Interviewer: This site on CLEC4E from Mytilus mixes acidic and basic side chains with aromatic and aliphatic ones. How does an antibody Fv pair those charges while covering the greasy patches?

The target sequence is: MYFGIFVVLGLIESIRAPCPTTGWTHVGDSCYFFNWEKMAWSEAMEWCRSEGGYLAELNTKEENNKIQHLASIRHQEYYWLGARDEKTEGQWVWENSGTPVTFTDWWPGEPNIDDATIQDCLTLFSSLRFKWLDNDCQKLRRSICEIKLSH

The starting Fv is: VH: EVQLVESGGGLVQPGGSLRLSCAASGFTFSSALMNWVRQAPGKGLEWVSYIGTAFDRTYYADSVKGRFTISRDNAKNSLYLQMNSLRAEDTAVYYCARRAIITPGGYEVLLLLYWGQGTLVTVSS VL: DIVMTQSPLSLPVTPGEPASISCRSSQSPGKKPEIIDVDWYLQKPGQSPQLLIYLTSNRLSGVPDRFSGSGSGTDFTLKISRVEAEDVGVYYCMQDVDLITFGQGTRLEIK

Designer: We can take it replacement by replacement, numbering each chain sequentially. All structures and outcomes here are computed, and none has experimental support.

Interviewer: Start with VL K31Y.

Designer: In CDR-L1, K31 forms a salt bridge with target D136. Predicted affinity decreases sharply, and no reliable pose emerges. Tyrosine cannot supply the positive charge, which may be the cause.

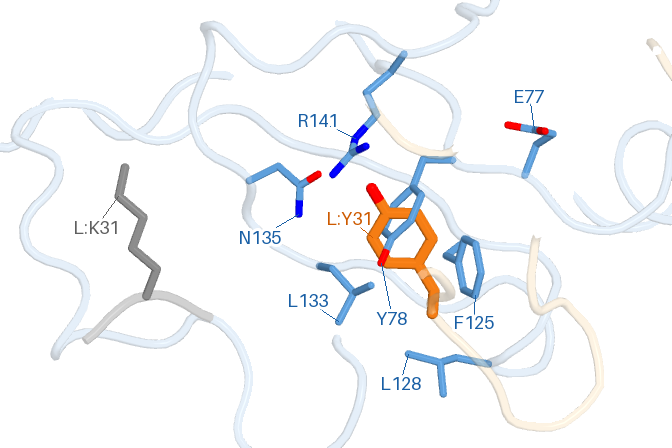
VL K31Y is overlaid on the parent's pose near target E77, Y78 and F125, with the old side chain gray, the new one orange and target residues blue. Dashes in these pictures mark polar contacts in a single prediction; only those that persist from model to model count as bonds in the text.

Interviewer: What about VH L33F + VL I35Y?

Designer: L33, in CDR-H1, rests against target E37. I35, in CDR-L1, lies on target F125 and L128 and hydrogen-bonds to Y78 through its backbone. Predicted binding is far weaker, with no dependable pose. Either ring could crowd the interface.

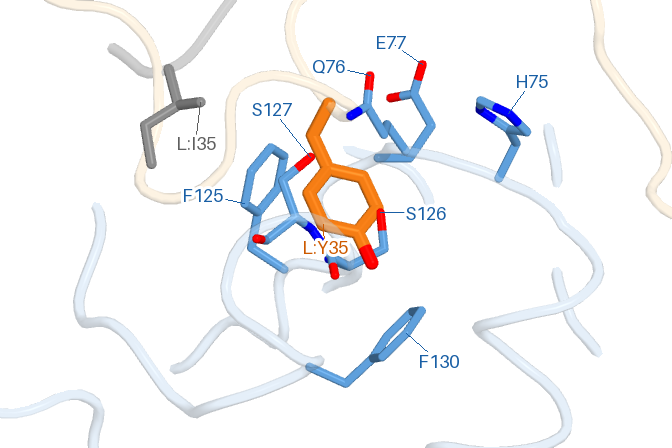
VL I35Y is overlaid on the parent's pose near target H75, E77 and F125.

Interviewer: And VL K32Y + VL V97Y?

Designer: K32 bridges target E110 and D134, bonds to the D134 backbone and touches N112. V97, in CDR-L3, contacts target Y78 and makes a backbone hydrogen bond to R141. The pair is computed to be highly unfavorable, and its placement is uncertain. Losing two salt bridges is one plausible cause, added bulk another.

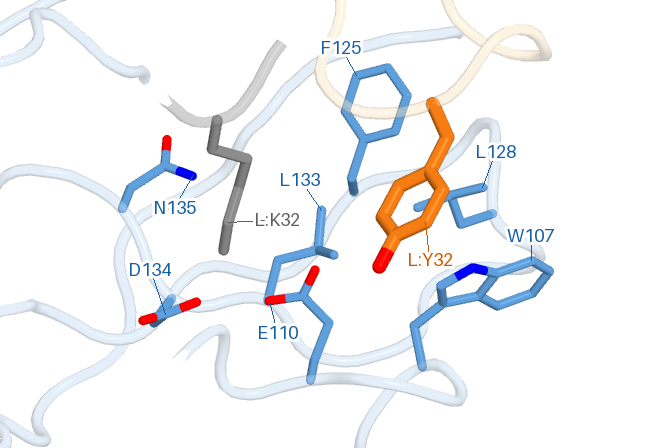
VL K32Y is overlaid on the parent's pose near target E110 and D134.

Interviewer: What happens with VL D98E?

Designer: D98, in CDR-L3, pairs with target K139. Predicted affinity increases greatly, and this becomes the parent sequence. Glutamate lies along target K139 and L140 and hydrogen-bonds to the L140 backbone, so its extra methylene seems to provide useful reach. Meanwhile VH Y59 switches its hydrogen bond from target E43 to the K38 backbone, VH Y107 leaves target S72, and VL V97 leaves target Y78.

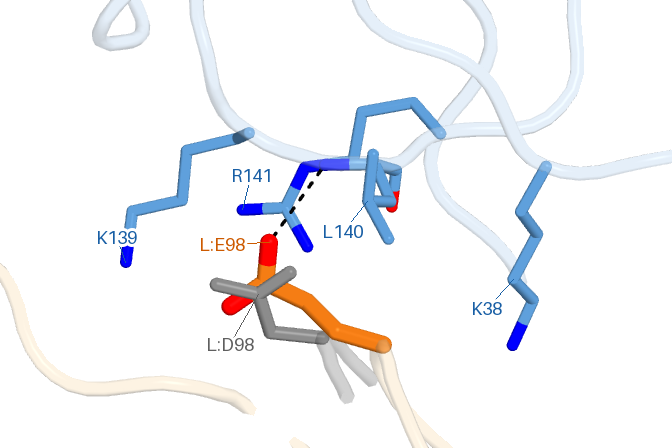
VL D98E is shown with target K139, L140 and R141.

Interviewer: How does VH E108V fare?

Designer: E108, in CDR-H3, lies against target W36 and R74, forms a salt bridge with R74, and shares a backbone hydrogen bond with I73. This design is predicted to bind much more weakly. Valine keeps the packing and backbone bond but loses the salt bridge, suggesting that the charge matters.

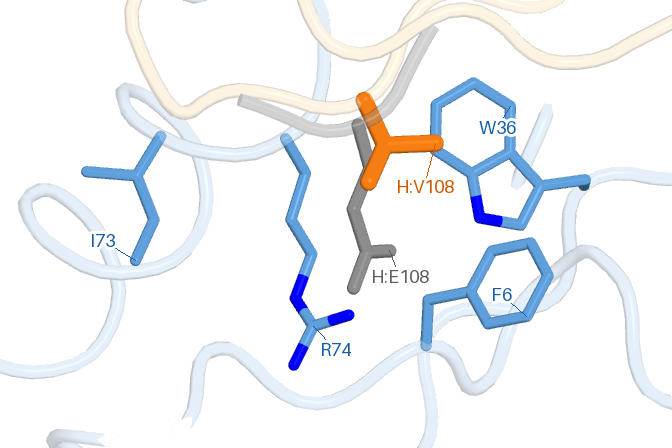
VH E108V is shown with target W36, I73 and R74.

Interviewer: Then VH R57Y?

Designer: In the parent sequence, R57 of CDR-H2 lies along target M39 and E43. The design is far inferior by the score and has no trustworthy pose. A flexible cation probably suits this acidic helix better than a rigid ring.

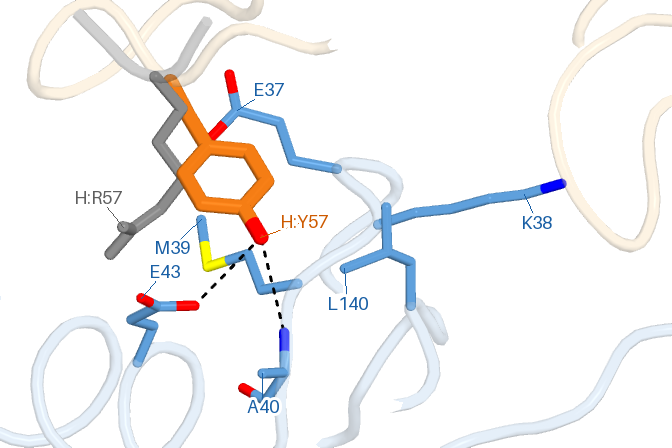
VH R57Y is shown with target M39 and E43.

Interviewer: Consider VH L33H + VL V97W.

Designer: L33 touches target E37, and V97 now makes a backbone hydrogen bond to target K38. Predicted affinity decreases steeply, and the complex cannot be placed reliably. Tryptophan may be too large here, though histidine could also be responsible.

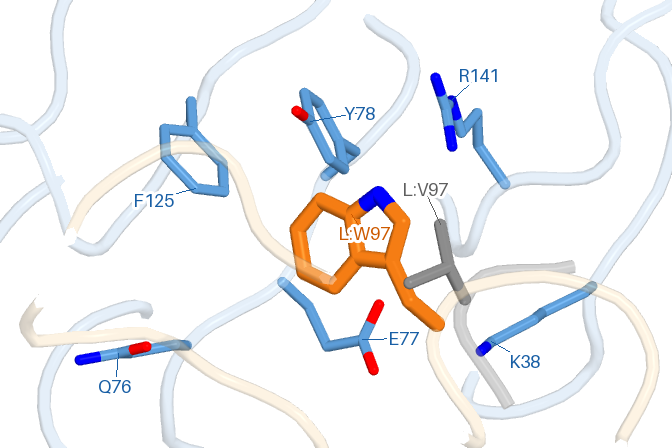
VL V97W is overlaid on the parent's pose near target K38, Y78 and R141.

Interviewer: What of VH Y50T + VH G52E?

Designer: Both CDR-H2 residues only graze target E37. Predicted binding is much weaker, without a credible pose. Glutamate at 52 could repel E37 or lack room, while threonine removes an aromatic ring.

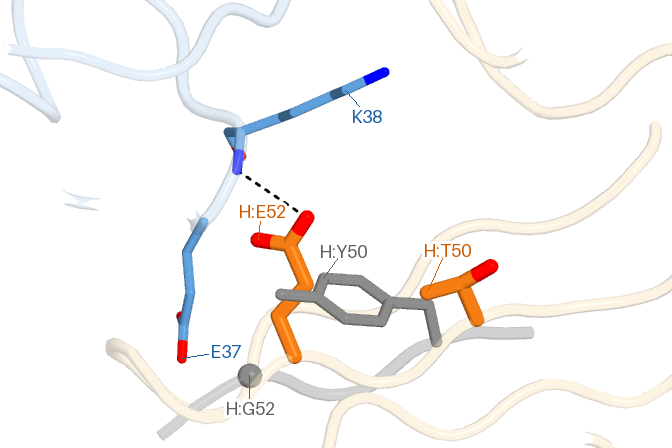
VH G52E + VH Y50T is shown with target E37 and K38.

Interviewer: And VH A54N + VL I35Y?

Designer: A54 sits against target W47, and I35 against target F125 and L128. The combination is computed to be very unfavorable, again with no settled pose. Both designs containing I35Y behave this way, which casts suspicion on it, but it never appears alone.

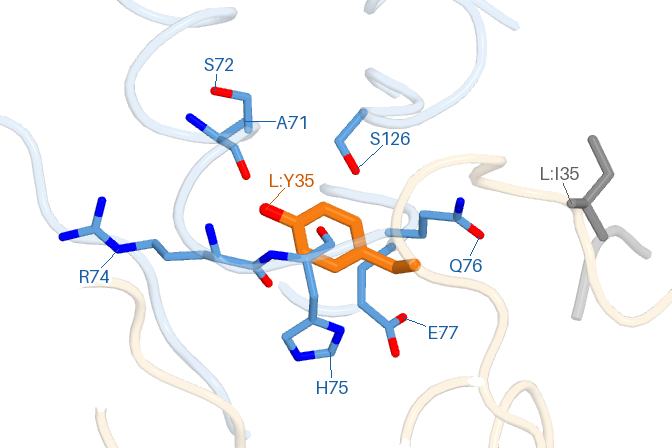
VL I35Y is overlaid on the parent's pose near target H75, Q76 and E77.

Interviewer: How about VH L33F + VH R99E?

Designer: L33 touches target E37, while R99, in CDR-H3, has no persistent target contact. This design is predicted to bind more tightly, and both replacements join D98E in the parent sequence. F33 reaches target W36 as well as E37, VH Y50 now touches and hydrogen-bonds to E37, and VH Y107 regains target S72. Aromatic packing may help, but E99, still without steady contact, could act indirectly, so neither gets sole credit. L33F is evidently tolerated here, which adds to the suspicion of I35Y.

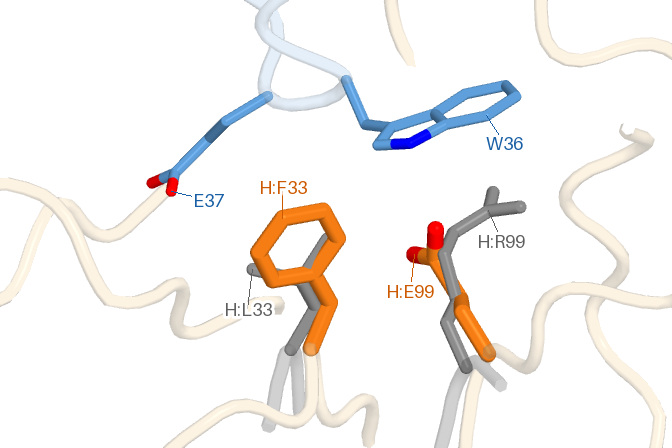
VH L33F + VH R99E is shown with target W36 and E37.

Interviewer: What does VH I101Y + VL E98Q do?

Designer: I101, in CDR-H3, contacts target W36. E98 lies on target K139 and L140, bonds to the L140 backbone, and in this parent forms a salt bridge with K139. Predicted affinity decreases substantially. Y101 still meets W36, but Q98 keeps only the hydrogen bond. Losing the charge is a likely contributor, although the tyrosine may share the blame.

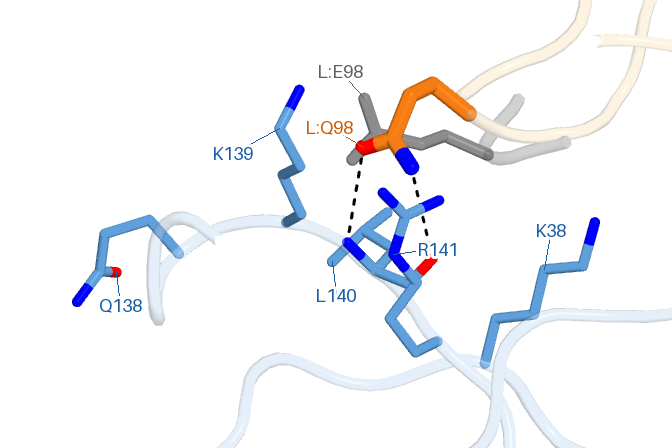
VL E98Q is shown with target K139, L140 and R141.

Interviewer: Take VH Y59H + VH Y107D.

Designer: Y59, in CDR-H2, bonds to the target K38 backbone and touches L140. Y107, in CDR-H3, covers target S72 and I73. The result is far inferior by the score. H59 retains only L140 and D107 only I73, so the shorter side chains seem to lack reach. Elsewhere, contacts with target S50, K139 and L128 are lost.

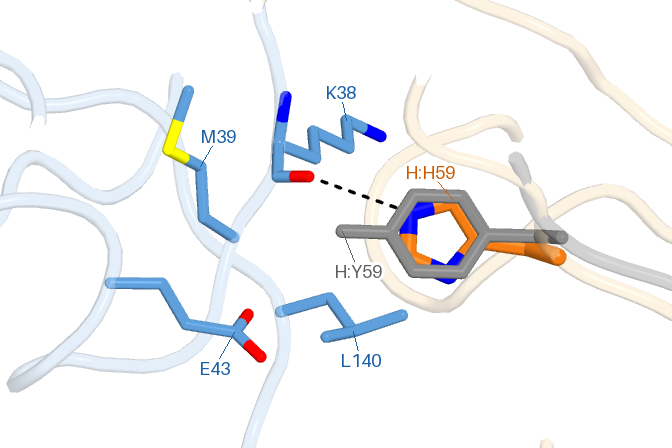
VH Y59H is shown with target K38, M39 and L140.

Interviewer: And VH R57I + VL V97L?

Designer: R57 lies on target M39 and E43, now with a salt bridge to E43. V97 bonds to target K38 through its backbone and again touches Y78. Predicted binding is weaker. L97 preserves both contacts, whereas I57 keeps only M39, and VH Y50 loses its hydrogen bond to target E37. The missing salt bridge is a reasonable explanation, consistent with R57Y.

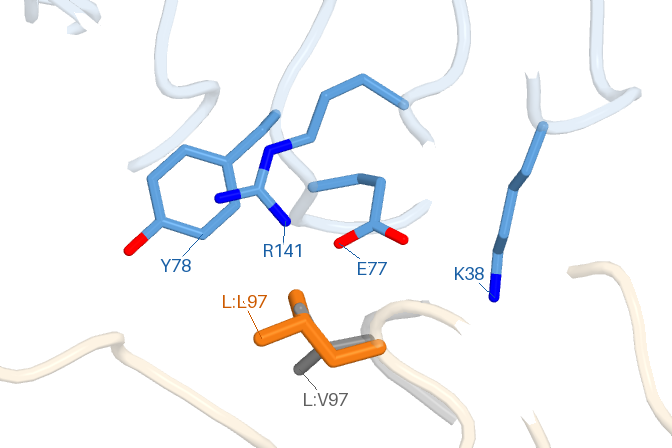
VL V97L is shown with target K38 and Y78.

Interviewer: What about VH E108W + VL E34H?

Designer: E108 engages target W36, I73 and R74, while E34, in CDR-L1, bridges target K139 and R141. The design is predicted to bind far more weakly. The pose shifts, W108 retains only W36, and H34 merely brushes target Y78, K139 and R141. VL E98 gains a salt bridge to R141, but that apparently cannot make up for removing two acids from basic partners.

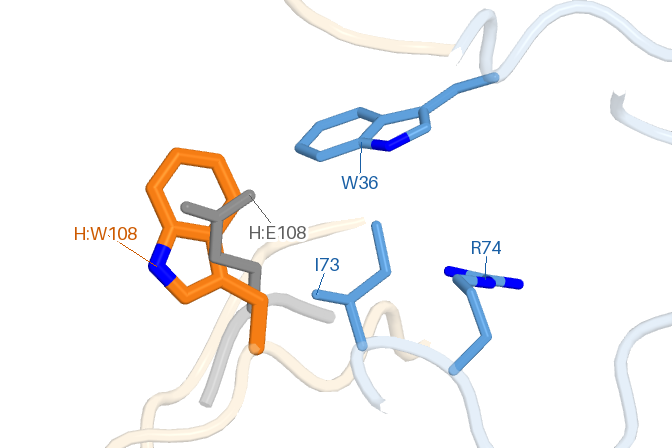
VH E108W is shown with target W36, I73 and R74.

Interviewer: And VH F55A + VH Y59L?

Designer: F55, in CDR-H2, covers target E46, W47 and S50, and Y59 engages target K38 and L140. Predicted affinity decreases sharply, leaving no reliable pose. Alanine gives up a broad packing surface and leucine lacks the hydroxyl, so either could matter.

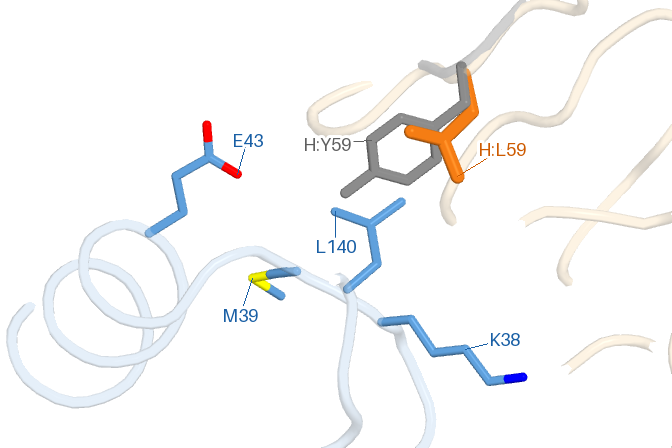
VH Y59L is overlaid on the parent's pose near target K38 and L140.

Interviewer: Which design comes out best overall?

Designer: The one carrying VL D98E + VH L33F + VH R99E. Its interface is modelled with confidence, and its predicted binding is far stronger than at the start.

Its sequence is: VH: EVQLVESGGGLVQPGGSLRLSCAASGFTFSSAFMNWVRQAPGKGLEWVSYIGTAFDRTYYADSVKGRFTISRDNAKNSLYLQMNSLRAEDTAVYYCAREAIITPGGYEVLLLLYWGQGTLVTVSS VL: DIVMTQSPLSLPVTPGEPASISCRSSQSPGKKPEIIDVDWYLQKPGQSPQLLIYLTSNRLSGVPDRFSGSGSGTDFTLKISRVEAEDVGVYYCMQDVELITFGQGTRLEIK

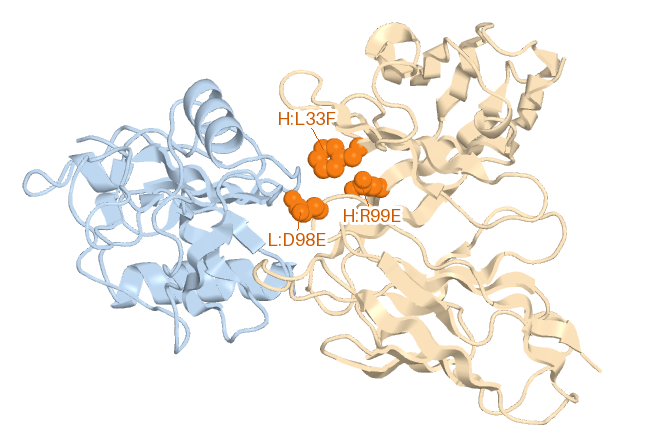
The final complex shows the target in pale blue, the binder in pale orange and the changed side chains as orange spheres.

Interviewer: What does this target want from a binder?

Designer: The predictions favor matched charges. Single replacements support glutamate at VH 108 for target R74, glutamate at VL 98 along target K139 and L140, and arginine at VH 57 by target E43. They also favor lysine over tyrosine at VL 31, although its salt bridge is absent from the final model.

Paired replacements suggest, less firmly, keeping VL K32 against target E110 and D134, and VL E34 against target K139 and R141. They also favor aromatic rings at VH 50, 55, 59 and 107, the F33 and E99 combination in VH, and compact aliphatic side chains at VL 35 and 97. The changes to avoid are those that neutralize paired charges, shrink well-packed rings, or put large aromatics at those two VL positions.